# Fitting a minibinder to a PgdA/CDA1 family deacetylase

The surface this binder covers is a patch of helix and loop on a peptidoglycan/xylan/chitin deacetylase of the PgdA/CDA1 family, from unclassified Lachnospiraceae. Tryptophan, leucine and methionine side chains lie exposed there, bordered by threonines and arginines.

Target sequence: MKKLFLTFDDGPSAEYTMELLNLLDEAGIKATFFVVGEFAKAHPELVEEEIKRGHEVCLHANRHISSWLMTRKTYTEDMDAALKTLEGLGIRPHYYRPPWGMTRRFSRYEAGKRKMHLIKWDVMAEDWRAHTTPAEICRKILDRSFPGAVICLHDGRGRNNAPSRTIEALRTAIPTLLERGYTFETL

The starting minibinder, 66 residues long: QSLLEKFEDFFDTDLGKEFTKSLTKLREEGELTEESAQKALNKIIAKSDPKTAKLLKKFPIKKILQ

The binder's first helix lies against target W68 and the T103–R105 loop. Its second helix crosses target I65 and L69–T71, while its C-terminal region reaches target W68, L69, W100 and M102. All structures here are computer models, and all outcomes are predicted from them rather than measured.

## Trial 1: F11H+R27F+Q66F

Predicted affinity after F11H+R27F+Q66F stands far below that of the starting design. Binder H11 still lies against target W68 and R104, but the backbone hydrogen bond to R104 gives way to a bond with W68. Binder F27 keeps contact with target I65 while losing the hydrogen bond to L69, and binder F66 only grazes target W100, with no bond to R157. The whole binder also shifts, so no single replacement can be blamed.

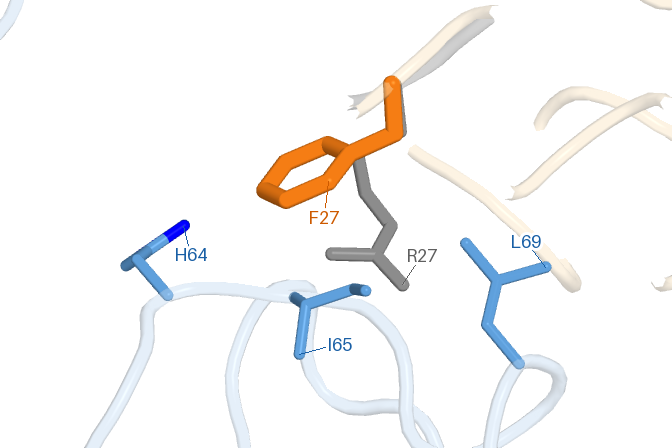
R27F near target H64, I65 and L69, with the old binder laid onto the new pose; the old side chain is gray, the new one orange and the target's residues blue. In every panel, a dashed line is a polar contact in that particular model; a bond that most other predictions lack is treated as absent in the text.

## Trial 2: F11E

With F11E, binding is expected to decrease sharply relative to the starting design. Binder F11 rests against target W68 and R104. Glutamate reaches these too, adding a salt bridge to R104 and a hydrogen bond to the R105 backbone. Those polar gains apparently cannot replace an aromatic ring beside the tryptophan, perhaps because partly burying a charge is costly.

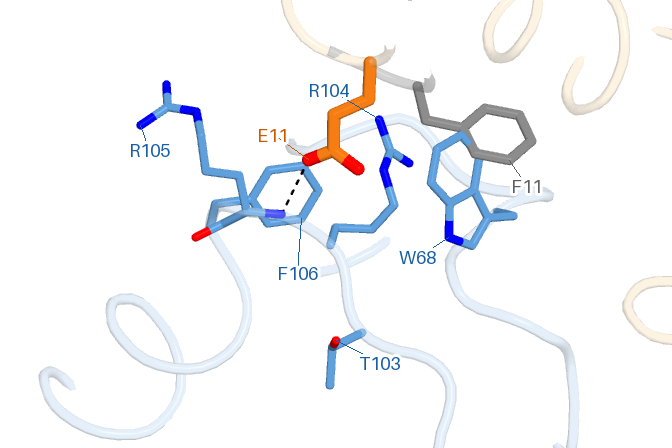
F11E beside target W68, R104 and R105.

## Trial 3: D12G

The D12G variant, set against the starting design, is a stronger predicted binder. Binder D12 forms a salt bridge with target R105, which glycine scarcely reaches, but the backbone of binder D9 now hydrogen-bonds to that arginine. Removing the side chain may let the arginine settle more favorably against the first helix. D12G is carried forward.

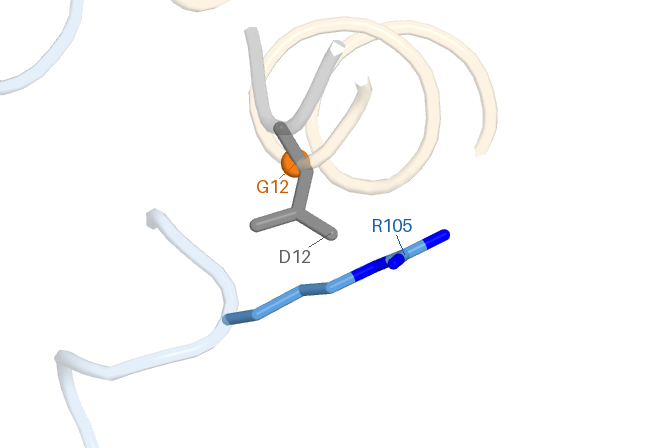
D12G next to target R105.

## Trial 4: E8Q

Computed affinity after E8Q falls far below that of the best design so far. Glutamine preserves the hydrogen bond to target T103 and the packing along T103–R105, but loses the salt bridge that binder E8 makes with target R108 in this design. Since the side chains are nearly the same shape, the missing charge is the likely cause.

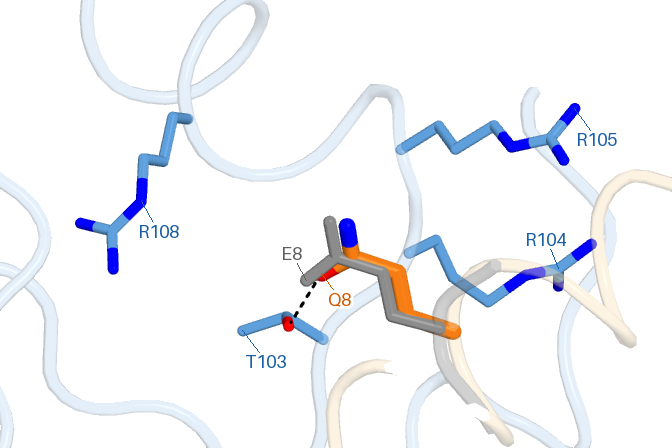
E8Q among target T103, R104, R105 and R108.

## Trial 5: L4D+E8Q+T24S

With L4D+E8Q+T24S, binding is expected to weaken relative to the best design so far. Binder D4 largely gives up leucine's contact with target W68, and binder Q8 again lacks the salt bridge. Binder S24 touches target M70 but loses threonine's hydrogen bond to the L69 backbone. The decline is smaller than with E8Q alone, which these contacts do not explain.

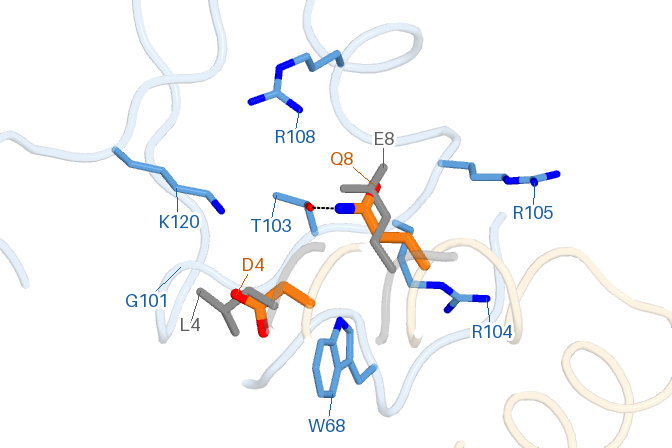
E8Q and L4D with target W68, T103–R105, R108 and K120.

## Trial 6: G12E+T20V+R27I

The G12E+T20V+R27I variant is modelled as a stronger binder than the best design so far. Binder E12 gains a salt bridge to target R104, and binder V20 lies against target M70 and R104, where threonine met M70 and T71. Binder I27 trades a hydrogen bond to the backbone of target L69 for nonpolar contact with that residue, and removes a positive charge from beside target R63.

Better charge matching and hydrophobic fit could both contribute, though their effects cannot be separated here. All three replacements are carried forward, with E12 superseding the glycine.

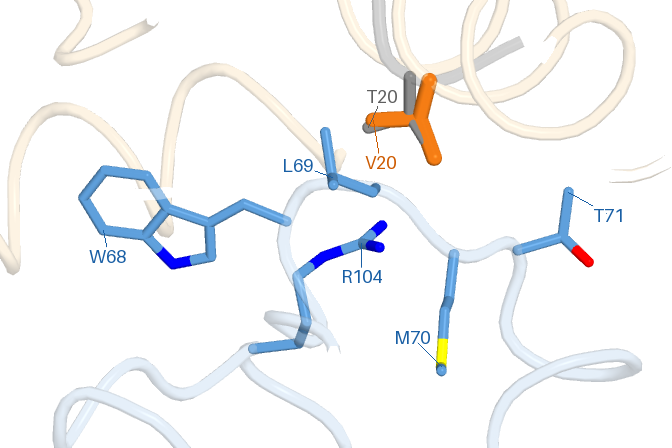
T20V near target W68–T71 and R104.

## Trial 7: E8S+D9E+I27V

Predicted affinity after E8S+D9E+I27V lies far below that of the best design so far. Binder E8 and D9 each form a salt bridge with target R105. The shorter S8 keeps only a hydrogen bond to target T103, at its backbone, and binder E9 finds no lasting partner. Binder V27 still meets target L69, so the loosened hold on the arginine loop seems the likelier cause, even though binder E12 picks up a bridge to R105.

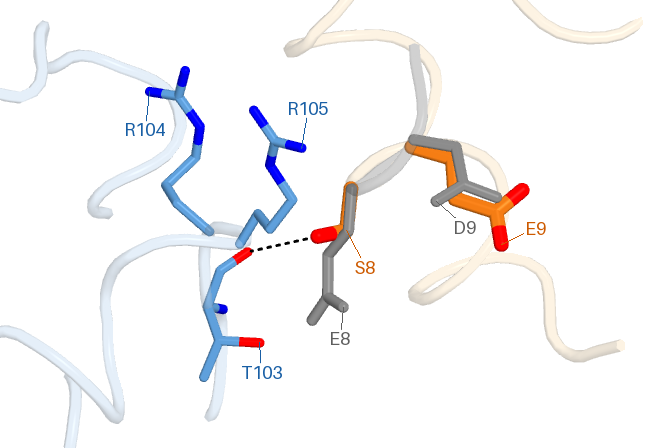
E8S and D9E beside target T103, R104 and R105.

## Trial 8: F7I+E8Y+L65M

With F7I+E8Y+L65M, binding is expected to drop steeply from the best design so far. Binder I7 still touches target W68, though without an aromatic face. Binder Y8 hydrogen-bonds to target T103 but cannot keep the salt bridge to R105, and binder E12 loses its bridge to target R104. Binder position 65 only brushes target L69 before and after. Lost charge pairing and poorer packing against the tryptophan are both plausible contributors.

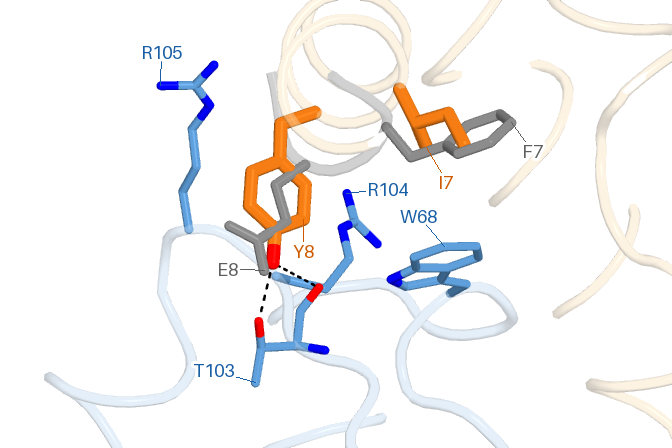
E8Y and F7I with target W68 and T103–R105.

## Trial 9: F59Y+P60L+I64Y

The F59Y+P60L+I64Y variant is predicted to be a far weaker binder than the best design so far. Beforehand, binder F59 and P60 sit against target W68, and binder I64 fits among target S66, L69 and M102. The variant cannot be placed reliably on the target, so its contacts are unknown. Larger side chains may crowd this region, or losing proline may loosen the binder's loop.

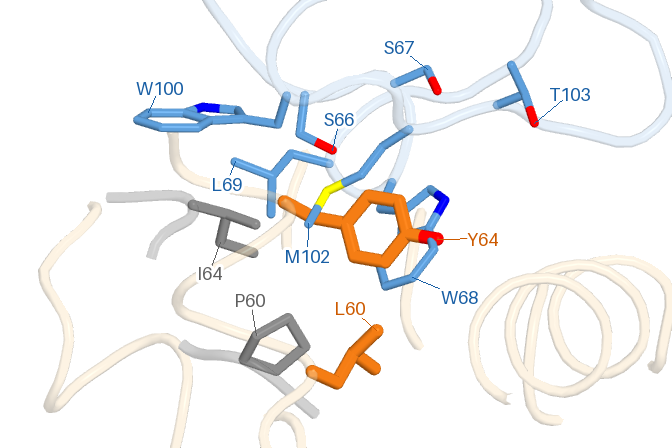
I64Y and P60L near target S66, W68, L69 and M102, with the variant laid onto the earlier design's pose.

## Trial 10: L4W+V20F+I64V

Modelled affinity after L4W+V20F+I64V stands far below that of the best design so far. Binder W4 stays on target W68, binder F20 spreads across target W68–T71, and binder V64 exchanges target S66 for W68. Meanwhile, binder E8 leaves target T103 and moves its salt bridge from R105 to R104. The added bulk may disturb the seating of the first helix, a reminder that broader contact need not mean better fit.

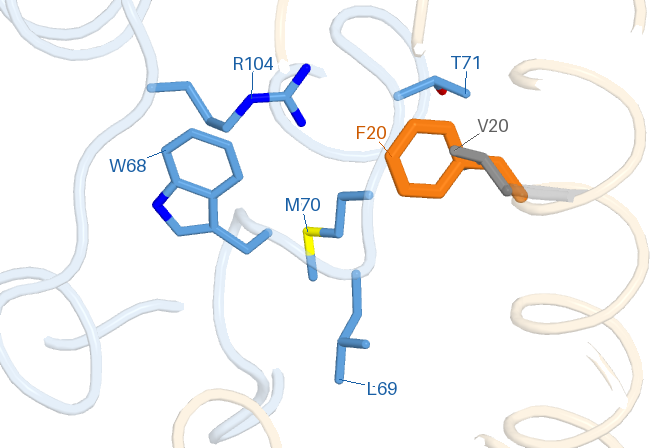
V20F against target W68–T71 and R104, with the old binder laid onto the new pose.

## Trial 11: E8N+E12D+K43E

With E8N+E12D+K43E, binding is expected to stay about level with the best design so far. Binder N8 loses the salt bridge to target R105 but hydrogen-bonds to the backbone of T103 and R105. Binder D12 pairs with target R105, where glutamate paired with R104, and binder position 43 remains off the interface. Gains and losses seem to cancel, and these replacements are not kept.

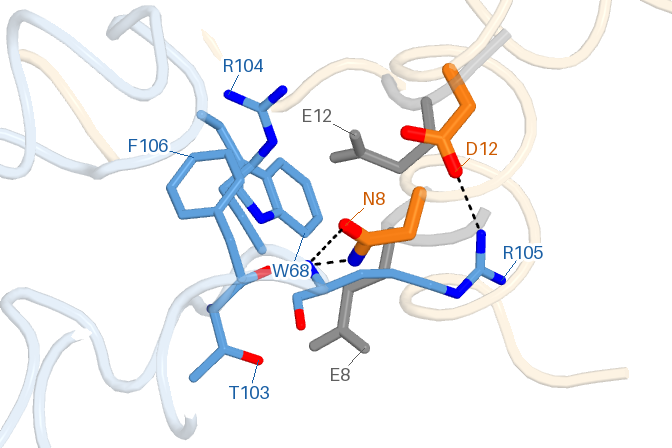
E8N and E12D alongside target W68 and T103–F106.

## Trial 12: E8Q

The E8Q variant, now made in the design carrying E12, V20 and I27, is a weaker predicted binder than the best design so far. Binder Q8 hydrogen-bonds to target T103 and R105 but gives up the salt bridge to R105. As in trial 4, removing this charge appears costly when nothing else is changed.

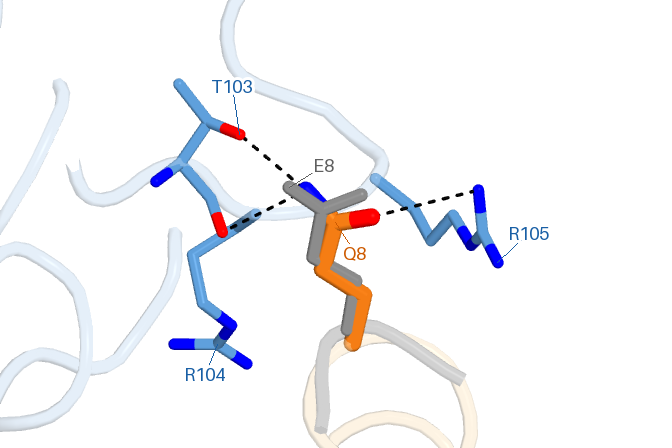
E8Q against target T103, R104 and R105.

## Trial 13: E8Q+F19L+T24S

Predicted affinity after E8Q+F19L+T24S rises above that of the best design so far. Binder Q8 has no salt bridge but bonds to the backbone of target T103 and R105. Binder S24 remains hydrogen-bonded to target L69 and T71 and adds a bond to T74. Nearby, binder I27 gains contact with target M70 and a backbone hydrogen bond to R63, although binder E12 loses its bridge to target R104.

Because E8Q alone is unfavorable in the same background, the gain points to F19L, T24S or both. Binder position 19 has no persistent contact with the target before or after, so any effect there is probably indirect, perhaps through the set of the second helix. All three replacements are carried forward.

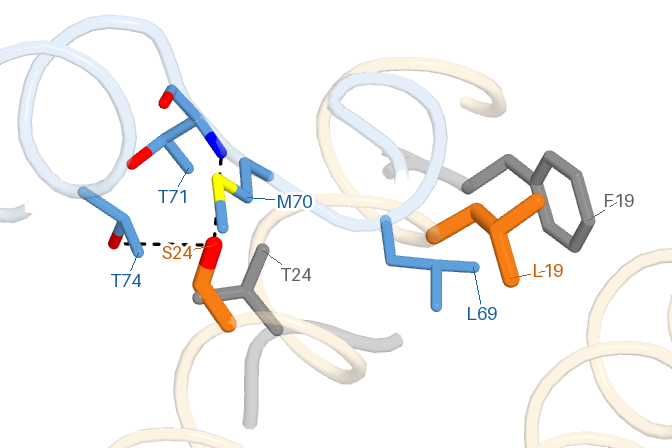
T24S and F19L with target L69, M70, T71 and T74.

## Trial 14: F11L+V20A+F59M

With F11L+V20A+F59M, binding is expected to decrease greatly relative to the best design so far. Binder L11 retains contact with target W68 and R104, but binder A20 no longer reaches target M70, and binder M59 loses phenylalanine's hold on target W68 and L69. Together, the replacements probably leave the hydrophobic patch less well covered.

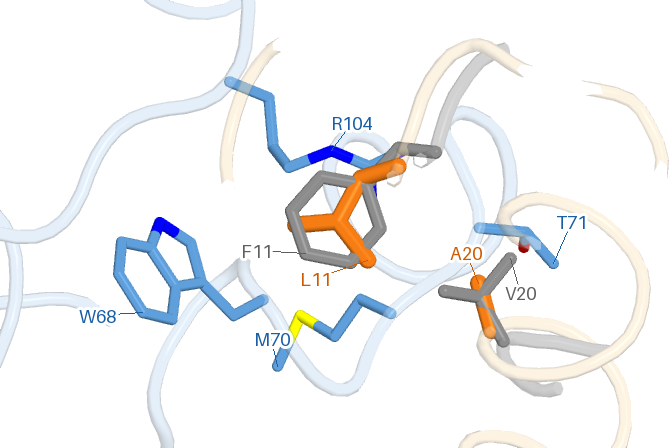
V20A and F11L near target W68, M70, T71 and R104.

## Trial 15: I27L+F59I+Q66F

The I27L+F59I+Q66F variant, set against the best design so far, is computed to be a weaker binder. Binder F66 settles against target W100, G158 and R159 and makes a backbone hydrogen bond to R157, in a region that glutamine only skims. However, binder L27 keeps only target I65, losing R63, L69 and M70, and binder I59 falls away from target W68 and L69. The gain at the rim apparently does not repay the losses at the center.

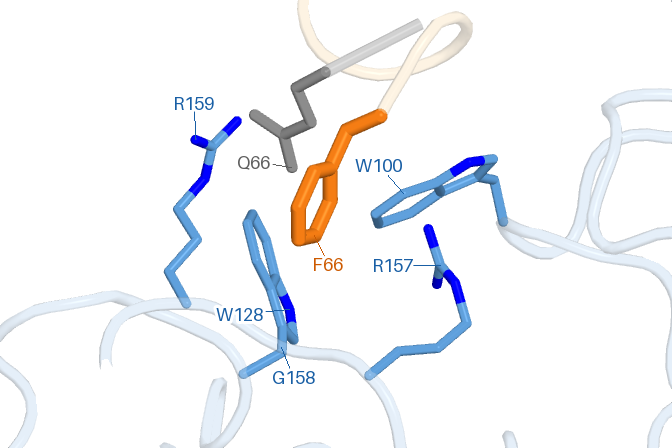
Q66F among target W100, W128 and R157–R159.

## The overall best design

The design from trial 13 is the overall best, with predicted binding far stronger than at the start. It carries E8Q+D12E+F19L+T20V+T24S+R27I, and its interface is modelled with confidence.

Final sequence: QSLLEKFQDFFETDLGKELVKSLSKLIEEGELTEESAQKALNKIIAKSDPKTAKLLKKFPIKKILQ

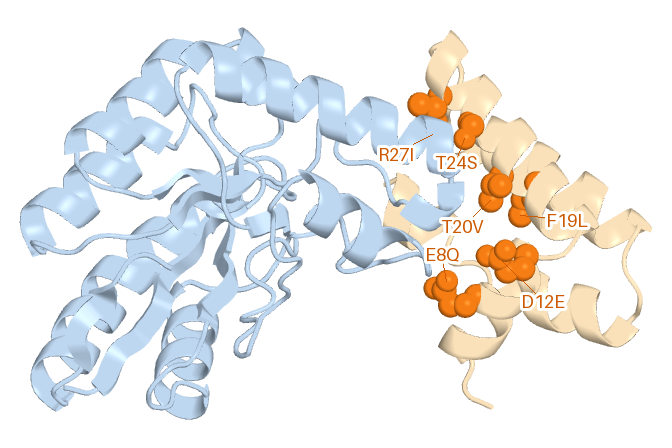
The final complex, with the target pale blue, the binder pale orange and the side chains that differ from the start shown as orange spheres.

## What this target wants from a binder

The predictions favor close hydrophobic cover over target W68 and L69. Binder L4, F7, F11, F59 and P60 surround the tryptophan, while binder L23, I27, F59, I64 and L65 meet the leucine. The case for keeping F11 is the most direct, since the others are changed only in combination or not at all.

Along the binder's second helix, the favored combination has modest nonpolar side chains at 19, 20 and 27, and a small hydroxyl at 24 within reach of target T71 and T74.

At the target's T103–R105 loop, the predictions favor a hydrogen-bonding side chain at binder position 8 with an acid nearby, such as binder D9. Glutamate at 8 beats glutamine when that is the only difference, although amides there can fare well alongside other replacements.

They argue against burying an acid at binder position 11. With less certainty, because the changes come in groups, they also disfavor removing the rings at binder 7 and 59, adding much bulk at 20, 60 or 64, and leaving a positive charge beside target R63.